# How a nanobody can grip a methionine-rich patch on an SCP2 domain-containing protein

The target is an SCP2 domain-containing protein from a Chloroflexota bacterium, and the binder is a nanobody. The site is chemically mixed. Helical residues Met, Phe and Leu offer a soft, greasy surface, while Asn and Gln sit among them and a strand carrying Lys and Glu runs alongside. A binder has to cover the greasy part without stranding polar groups, and it has to find some way of meeting the strand.

Everything below, structures and outcomes alike, was computed by a structural model: the effects are plausible predictions, and none has been verified by measurement. Residues are numbered sequentially along each chain.

Target sequence: MASVADIFKALPSRFNAEKAGSFNASVLFDLSGDDGGQWHVVIANGQCDVGEGSIDNPTATIRMAASDYADMVSGKLNPMAAFMTGKVKVEGDLNTVMKFQQIFGM

Starting nanobody: QVQLQQSGGGLVQAGGSLRLSCAASGRTSSIVVQGWFRQAPGKEREFVGGIFRKIPYVTYADSVRGRFTISRDDAKATVYLQMNSLKPEDTAVYYCATVDAKSRTLLLGGGPIWGQGTQVTVSS

This is the structural model for those sequences.
Amino acid sequence: MASVADIFKALPSRFNAEKAGSFNASVLFDLSGDDGGQWHVVIANGQCDVGEGSIDNPTATIRMAASDYADMVSGKLNPMAAFMTGKVKVEGDLNTVMKFQQIFGM
Amino acid sequence: QVQLQQSGGGLVQAGGSLRLSCAASGRTSSIVVQGWFRQAPGKEREFVGGIFRKIPYVTYADSVRGRFTISRDDAKATVYLQMNSLKPEDTAVYYCATVDAKSRTLLLGGGPIWGQGTQVTVSS
Repeated sequence: MASVADIFKALPSRFNAEKAGSFNASVLFDLSGDDGGQWHVVIANGQCDVGEGSIDNPTATIRMAASDYADMVSGKLNPMAAFMTGKVKVEGDLNTVMKFQQIFGM
Repeated sequence: QVQLQQSGGGLVQAGGSLRLSCAASGRTSSIVVQGWFRQAPGKEREFVGGIFRKIPYVTYADSVRGRFTISRDDAKATVYLQMNSLKPEDTAVYYCATVDAKSRTLLLGGGPIWGQGTQVTVSS
């Protein structure tokens, strides 16, 4: 079972620069529970940067349990189902979250 | 405040088709996502599929992909579930659901708004 840290560490390898184009945005992941923590993903200038910790003024913030995030990445939990049932809460620009899904193949 | 009214459903032979409807009323401009869940006897409610109101994105559970299609009529604030090639395993109470947000900000309320449910029974 991959840890949340392993998941975020691997995320840049899934980055599709072609789908990203000139898109610039930042997403803060605020994961609760065991293996939780804060992580940020920034897309700018056709590149993806991932780091641990918070950032100022993210374009969107995703809040969910770390265990649910791991399930979502592994394919056990459909992202739209998670959103619709309140397992994923989004603050800020929802379109940015949807674009992130396209860019990272989720 | 949004209210959901479901229609459709019923009894059908395996291999057949049904179309379910879910009409939203009230403050429907705040709806972000509409979708379908189902609950078979003795099982937990499971996701079937969903569609965003303003983004061309739809997704389905693996068990129904290729057989079920979700569509919408934005003028009527109505979402449809076309169910083809039905199997006895598709027998369940089907619920439509919506998730509200007035803008790009945080979700309003804690969970989805559910329709009343409609029974779908697929006989072999």

In the starting model, Val33 of CDR1, Phe52, Ile55 and Tyr57 of CDR2, and Val99 of CDR3 covered the target's Met80, Phe83, Met84 and Met98 between them. Framework residues Phe37 and Phe47 extended that cover, and Thr59 hydrogen-bonded to the target's Asn78. Leu106 and Leu107, further along CDR3, lay against Glu91 and Phe83. This was the first current lead.

## 1. Leu107 and Pro112

This round put histidine in place of Leu107 and tryptophan in place of Pro112, both in CDR3. Leu107 had rested on the target's Phe83, and Pro112 had only grazed Met84.

The pair was predicted to destabilize the complex strongly, so the starting design remained the current lead. The model could not place the variant reliably, leaving no new contacts to interpret. Swapping a greasy leucine for a more polar histidine may have hurt, but the bulky tryptophan arrived with it and the two effects cannot be separated.

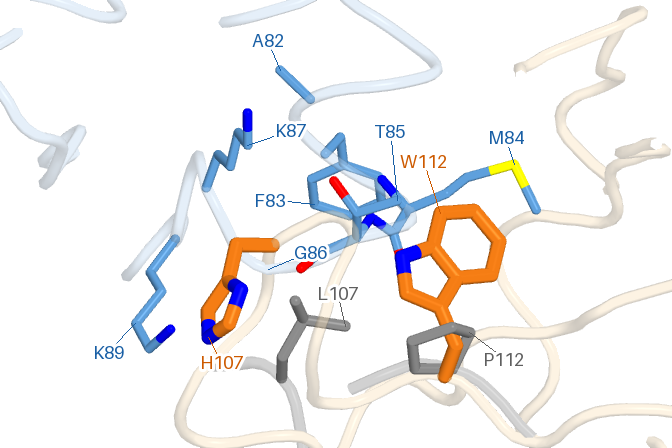
Close-up of histidine for Leu107 and tryptophan for Pro112, laid onto the earlier design's pose, near target residues Phe83, Met84 and Lys89, with the old side chains gray, the new ones orange and the target's residues blue. These views use one predicted model apiece and draw its polar contacts as dashes; the description keeps to bonds found in a majority of the models.

## 2. Ile51

Here leucine stood in place of Ile51, a CDR2 residue at the margin of the interface with a slight contact to the target's Met80.

The edit was predicted to be neutral, and it was not carried forward. Leu51 kept the same slight contact. The two side chains are equally greasy and nearly equal in size, which probably explains why so little changed.

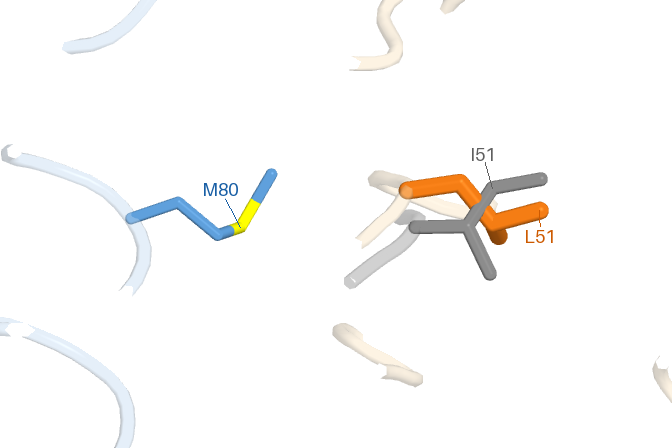
Close-up of leucine in place of Ile51, beside the target's Met80.

## 3. Gly50 and Val99

Two edits came together: alanine in place of Gly50 in CDR2, and proline in place of Val99 in CDR3. Gly50 had brushed the target's Met80, while Val99 had covered Phe83 and Met84.

By the model, the variant scored level with the current lead, which stayed in place. Ala50 now sat firmly against Met80, and Pro99 still covered Phe83 and Met84. Elsewhere Val33 gave up Met80, while Phe37, Leu107 and Pro112 picked up Ala81, Lys89 and Thr85. Proline is also nonpolar, which may be why it served about as well as valine.

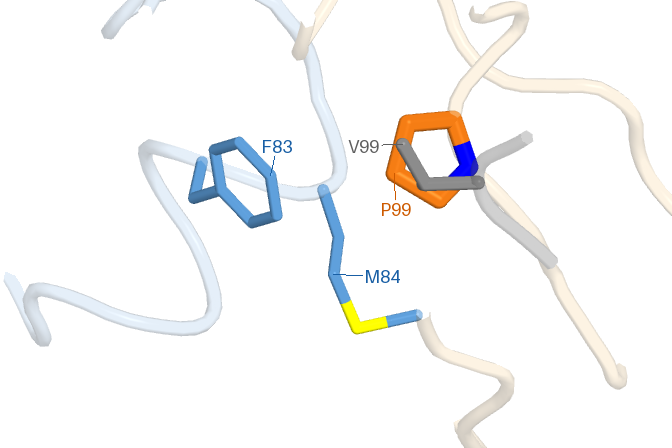
Close-up of proline in place of Val99, against the target's Phe83 and Met84.

## 4. Val33

Glutamate in place of Val33 was the only edit. This CDR1 residue had nestled among the target's Met80, Phe83 and Met84.

The variant was predicted to bind worse than the current lead and was dropped. Its interface could not be modelled with confidence, so there was no reliable new contact to describe. The likely reason is charge: glutamate's carboxylate would be poorly matched to a pocket lined by two methionines and a phenylalanine.

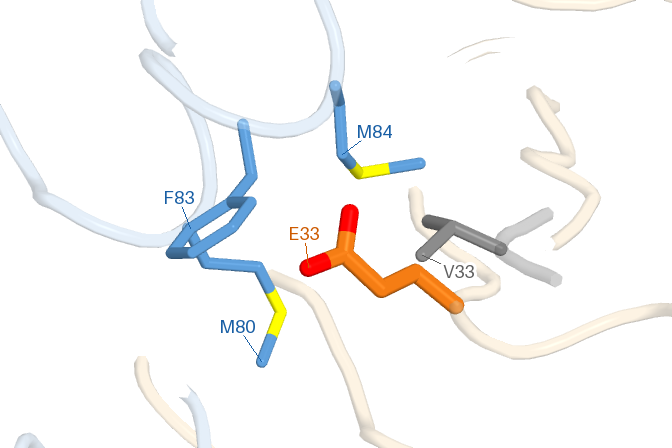
Close-up of glutamate in place of Val33, near the target's Met80, Phe83 and Met84.

## 5. Gly35 and Gly110

This round placed lysine in place of Gly35 in CDR1 and serine in place of Gly110 in CDR3. Both glycines had made only light contact, Gly35 with the target's Met84 and Gly110 with its Gly86.

The result was predicted to be strongly deleterious, and the current lead was unchanged. Again the model gave no dependable placement. A long, charged lysine beside Met84 is a reasonable suspect, although the serine edit was never tested apart from it.

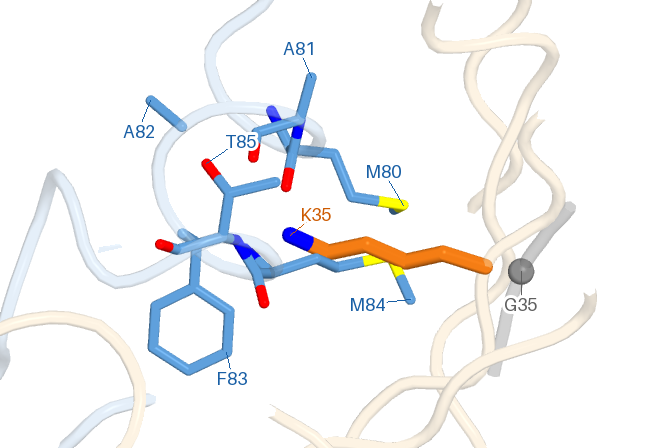
Close-up of lysine in place of Gly35, laid onto the earlier design's pose, near target residues including Met80, Phe83 and Met84.

## 6. Val33

Position 33 came up again, this time with alanine in place of Val33. The valine still covered the target's Met80, Phe83 and Met84.

The edit was predicted to stabilize the complex, and the alanine variant became the current lead. Ala33 touched the same three residues more lightly, while Ile55 gained contact with Leu94. A smaller nonpolar side chain may have eased the fit here, but the contact changes alone do not prove it.

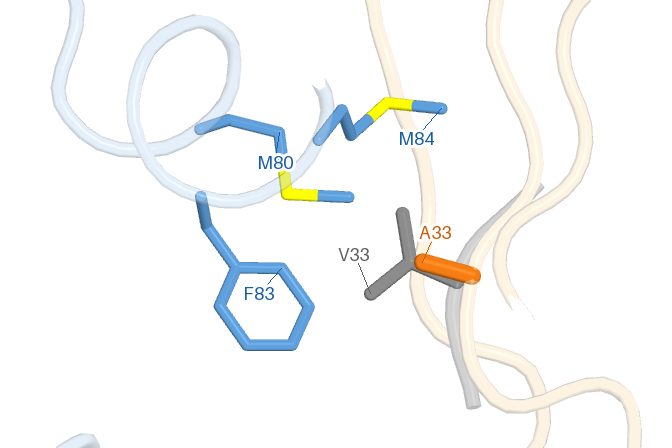
Close-up of alanine in place of Val33, near the target's Met80, Phe83 and Met84.

## 7. Leu108 and Gly111

Tyrosine went in place of Leu108 and aspartate in place of Gly111, both in CDR3. Neither original residue had held a steady contact with the target.

Together they were predicted to be beneficial, and both were carried forward. Tyr108 now covered the target's Phe83, Val90 and Leu94, and its backbone hydrogen-bonded to the backbone of Val90. The backbones of Leu106 and Gly110 likewise paired with those of Gly92 and Phe83. Leu107 reached Glu91, Leu106 let go of Lys89, and Asp111 merely grazed Met84. Tyrosine's broad aromatic face probably suited this greasy surface, though the pair was not split to confirm it.

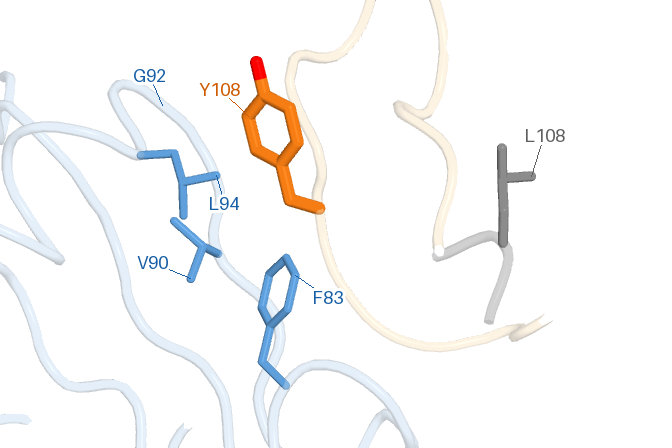
Close-up of tyrosine in place of Leu108, with the old binder laid onto the new pose, near the target's Phe83, Val90, Gly92 and Leu94.

## 8. Ala33 and Phe52

Lysine in place of Ala33 was combined with proline in place of Phe52 in CDR2. Ala33 rested on the target's Phe83. Phe52 was a central residue, covering Met80, Phe83, Leu94 and Met98.

The variant scored far below the current lead, which was kept. No trustworthy interface emerged from the model. The pair brought a charge to a greasy spot and removed a large aromatic ring, and either change could plausibly have done harm.

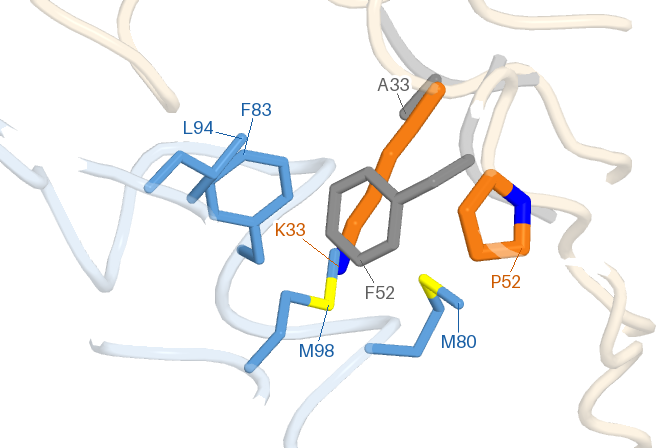
Close-up of proline in place of Phe52 and lysine in place of Ala33, near the target's Met80, Phe83, Leu94 and Met98.

## 9. Ile51 and Gly110

Tyrosine in place of Ile51 was paired with leucine in place of Gly110. Ile51 still had its slight contact with the target's Met80, and the backbone of Gly110 was hydrogen-bonded to that of Phe83.

This variant was less likely to bind than the current lead, by the model, and was set aside. Tyr51 touched Met80 as lightly as before. Leu110 leaned on Lys89 but lost the backbone bond to Phe83, while Ile55 lost Leu94 and Asn95 and Tyr57 lost Met98. The missing backbone bond may be part of the cost, with the share of each edit unknown.

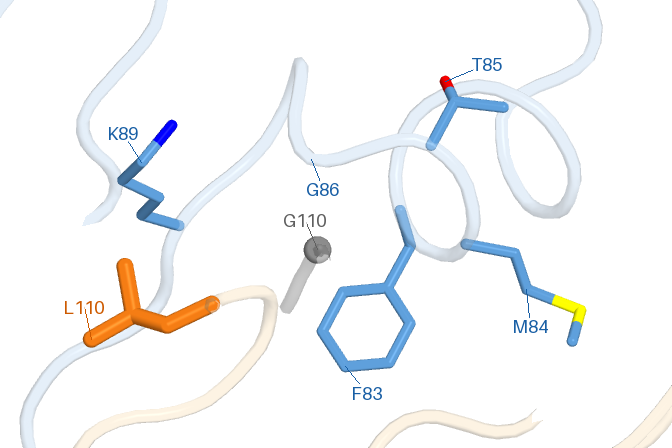
Close-up of leucine in place of Gly110, near target residues including Phe83, Gly86 and Lys89.

## 10. Phe52 and Leu106

The edits were tryptophan in place of Phe52 and asparagine in place of Leu106. Phe52 covered the target's Met80, Phe83, Leu94 and Met98. Leu106, in CDR3, held Gly92 through a backbone-to-backbone hydrogen bond.

The pair was predicted to stabilize the complex further, and the variant became the current lead. Trp52 kept all four greasy contacts and added a hydrogen bond to Gln101. Asn106 kept the backbone bond and also lay against Gly92. Val32 gained Leu94, and Tyr57 formed a side-chain hydrogen bond to the backbone of Met106, while Ile55 lost Leu94 and Asn95 and Tyr57 lost Met98. Tryptophan's ability to be both greasy and hydrogen-bonding is a likely contributor, but asparagine's share is unresolved.

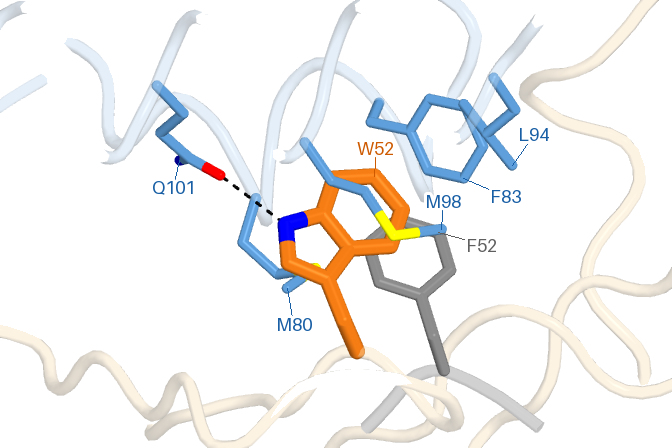
Close-up of tryptophan in place of Phe52, near the target's Met80, Phe83, Leu94, Met98 and Gln101.

## 11. Arg53 and Thr105

Lysine in place of Arg53 in CDR2 was tried with serine in place of Thr105 in CDR3. Neither residue had a steady contact with the target.

The model called the pair neutral, and the current lead stood. Lys53 and Ser105 made no steady contact either. Both swaps kept the general character of the side chain, positive in one case and hydroxyl-bearing in the other, so a small effect is unsurprising.

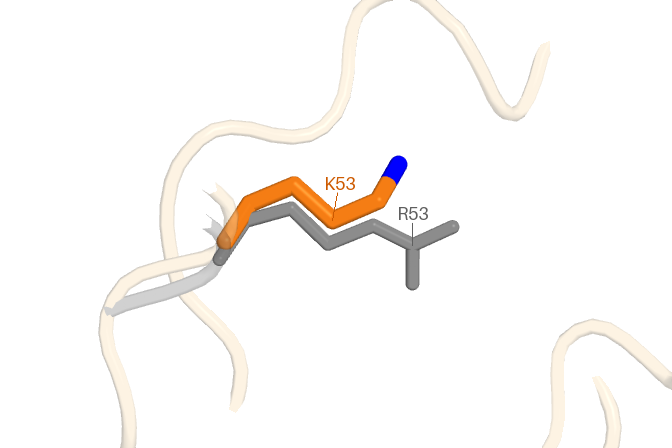
Close-up of lysine in place of Arg53, with no target residue close enough to be drawn.

## 12. Gly109 and Pro112

Tyrosine in place of Gly109 was joined by serine in place of Pro112, both in CDR3. Gly109 lightly touched the target's Phe83, Gly86, Val88 and Lys89, and Pro112 skimmed Met84.

The variant was predicted to bind worse, and neither edit was kept. Tyr109 retained only a faint contact with Phe83, whereas the side chain of Ser112 gained a hydrogen bond to the backbone of Met84. That new bond evidently did not compensate in the prediction; tyrosine's bulk in place of glycine may be the problem.

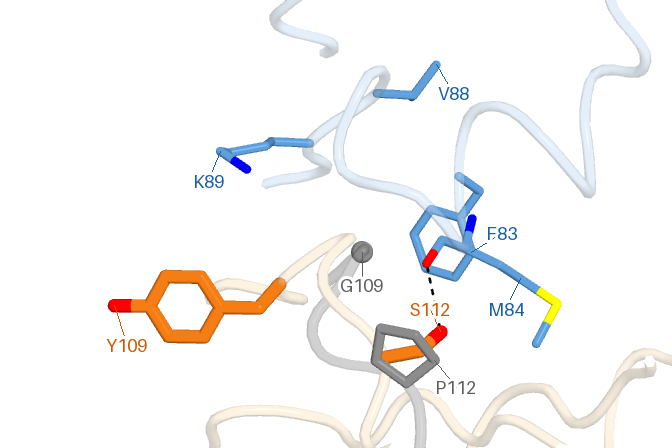
Close-up of tyrosine in place of Gly109 and serine in place of Pro112, near the target's Phe83, Met84, Val88 and Lys89.

## 13. Gly35 and Asp111

Proline replaced Gly35 and tryptophan replaced Asp111. Each original residue had just a light contact with the target's Met84.

The prediction was strongly deleterious, so the current lead was retained. Pro35 actually gained contact with Met80 and Met84, and Trp111 touched Met84 as lightly as aspartate had. Trp52 gained Gln101 and Pro112 gained Met84, but Ala33 lost Phe83, Phe37 lost Thr85 and Trp52 lost Leu94. These modest exchanges do not explain so large a drop.

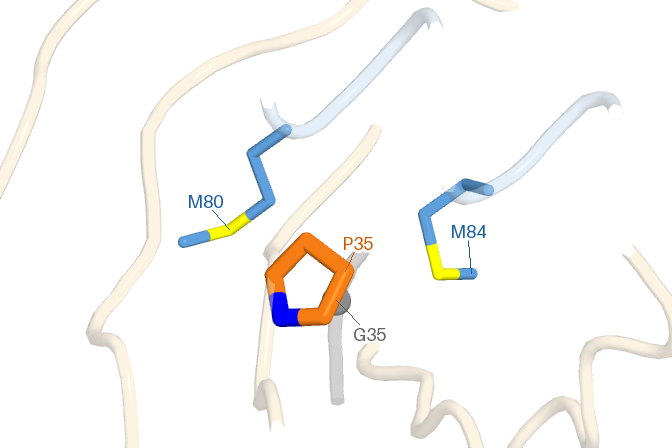
Close-up of proline in place of Gly35, near the target's Met80 and Met84.

## 14. Ile55 and Leu107

Methionine stood in place of Ile55 in CDR2, and valine in place of Leu107 in CDR3. Ile55 lay on the target's Met98, and Leu107 on Glu91.

This combination scored about even with the current lead and was not adopted. Met55 kept Met98 and reached Gln102 as well, while Val107 stayed on Glu91. All four side chains are nonpolar, which fits the flat result.

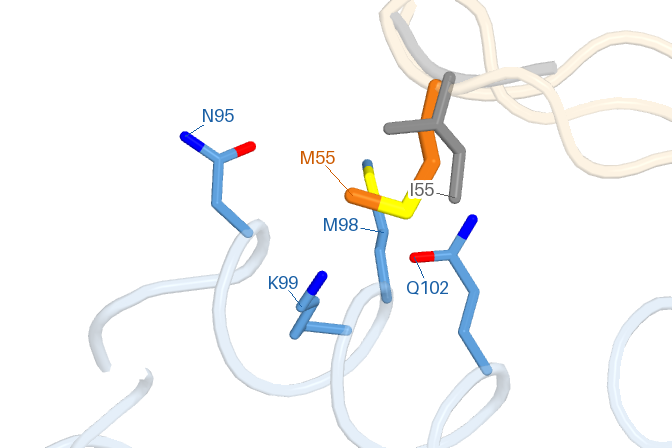
Close-up of methionine in place of Ile55, near the target's Asn95, Met98, Lys99 and Gln102.

## 15. Val32

Isoleucine in place of Val32 was tested alone. This CDR1 residue covered the target's Phe83 and Leu94.

No meaningful change in binding was predicted, and valine stayed. Ile32 covered the same two residues. The extra carbon apparently brought no new contact.

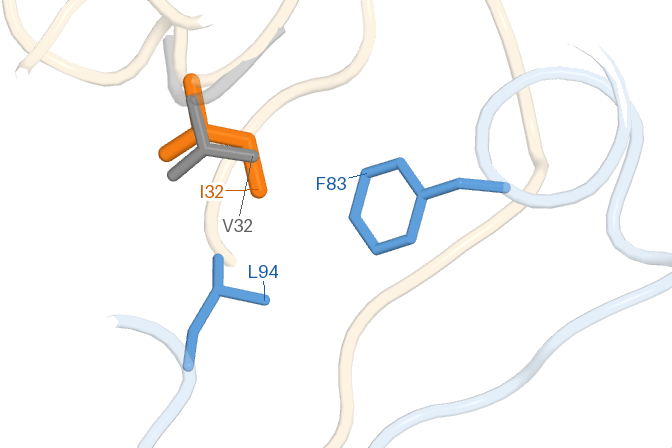
Close-up of isoleucine in place of Val32, against the target's Phe83 and Leu94.

## 16. Lys102 and Leu107

Arginine in place of Lys102 accompanied isoleucine in place of Leu107, both in CDR3. Lys102 had no steady contact, and Leu107 lay on the target's Glu91.

The model again predicted a neutral effect, leaving the current lead as it was. Arg102 remained without a steady contact, while Ile107 kept Glu91 and added Lys89. Both edits preserved charge or greasiness, a likely reason for the small effect.

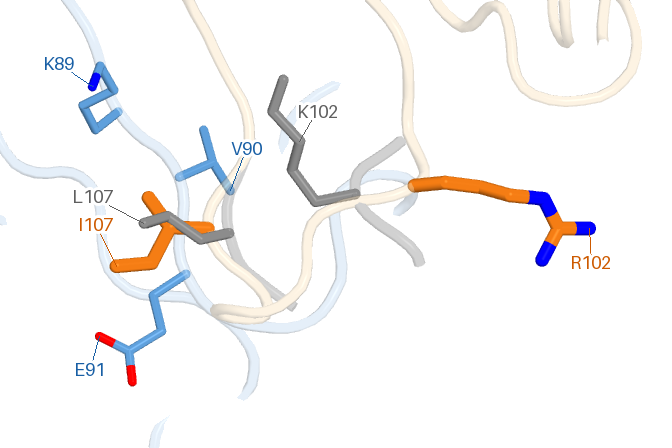
Close-up of isoleucine in place of Leu107 and arginine in place of Lys102, near the target's Lys89, Val90 and Glu91.

## 17. Asn106

Threonine in place of Asn106 was the sole edit. Asn106 lay against the target's Gly92 and shared a backbone-to-backbone hydrogen bond with it.

Threonine was predicted to be neutral, and asparagine was retained. Thr106 preserved both the contact and the bond. Since that bond belongs to the backbone, it could plausibly tolerate either side chain.

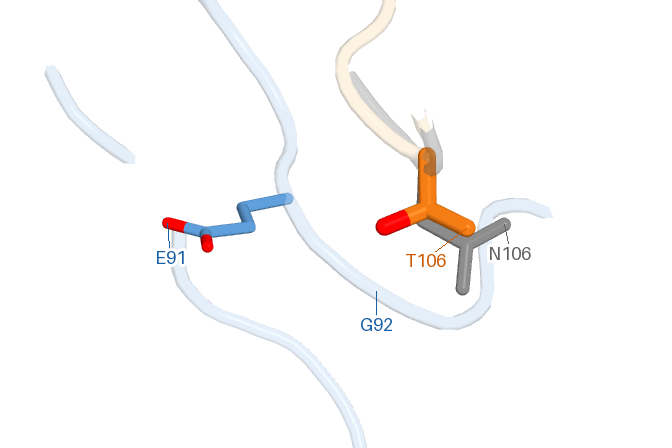
Close-up of threonine in place of Asn106, near the target's Glu91 and Gly92.

## 18. Thr59 and Gly109

Aspartate replaced Thr59 in CDR2, and alanine replaced Gly109 in CDR3. Thr59 hydrogen-bonded to the target's Asn78 and rested on Met80; Gly109 lightly touched Phe83, Gly86, Val88 and Lys89.

The pair was predicted to destabilize the complex severely, and it was rejected. Asp59 kept the bond to Asn78 but lost Met80, while Ala109 settled on Lys89. Ala33, Trp52 and Tyr57 also lost Phe83, Leu94 and Met80 respectively. A charged side chain near Met80 may have been costly, though alanine's part remains open.

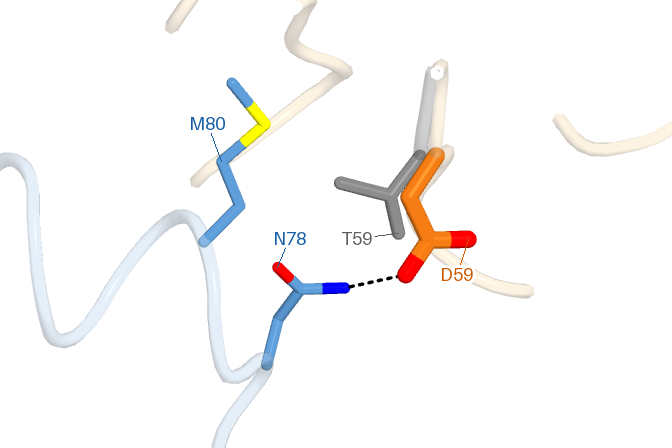
Close-up of aspartate in place of Thr59, near the target's Asn78 and Met80.

## The best design

The overall best was the lead from round 10, carrying alanine at 33, tryptophan at 52, asparagine at 106, tyrosine at 108 and aspartate at 111. It was predicted to bind far better than the starting design, with a confidently modelled interface.

Final nanobody: QVQLQQSGGGLVQAGGSLRLSCAASGRTSSIVAQGWFRQAPGKEREFVGGIWRKIPYVTYADSVRGRFTISRDDAKATVYLQMNSLKPEDTAVYYCATVDAKSRTNLYGGDPIWGQGTQVTVSS

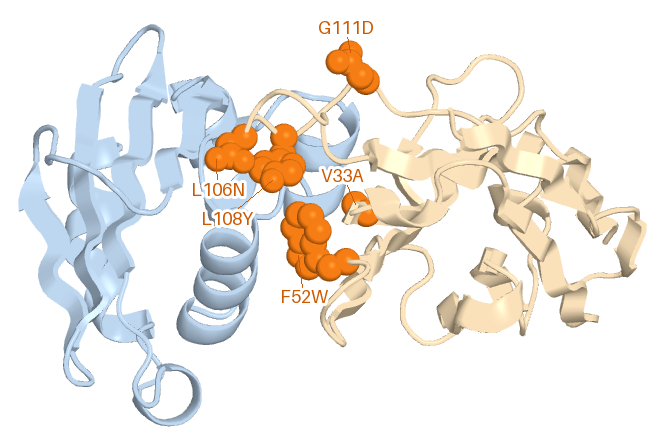
The whole final complex, with the target pale blue, the binder pale orange and the side chains that differ from the start shown as orange spheres.

## What this target wants from a binder

The predictions favor a greasy, partly aromatic core over the target's Met80, Phe83, Met84, Leu94 and Met98. At position 33, small and nonpolar looks best: alanine scored above valine, glutamate scored below it, and lysine failed alongside another edit. Position 52 favors a large aromatic, with tryptophan also able to bond to Gln101. Positions 32 and 55 want nonpolar side chains, and the exact choice seems to matter little.

Along the strand, CDR3 is best kept able to pair its backbone with Phe83, Val90 and Gly92. Tyrosine at 108 adds aromatic cover, although its benefit was seen only together with aspartate at 111. Position 106 accepts asparagine or threonine equally, and position 107 tolerates leucine, isoleucine or valine.

At the edge, threonine at 59 serves both Asn78 and Met80, and is worth keeping. So are the glycines at 35, 109 and 110: every replacement tried there belonged to a losing pair, so the warning is consistent but not isolated. Above all, the predictions advise against putting charge into the methionine and phenylalanine surface, and against giving up a broad aromatic contact at its center.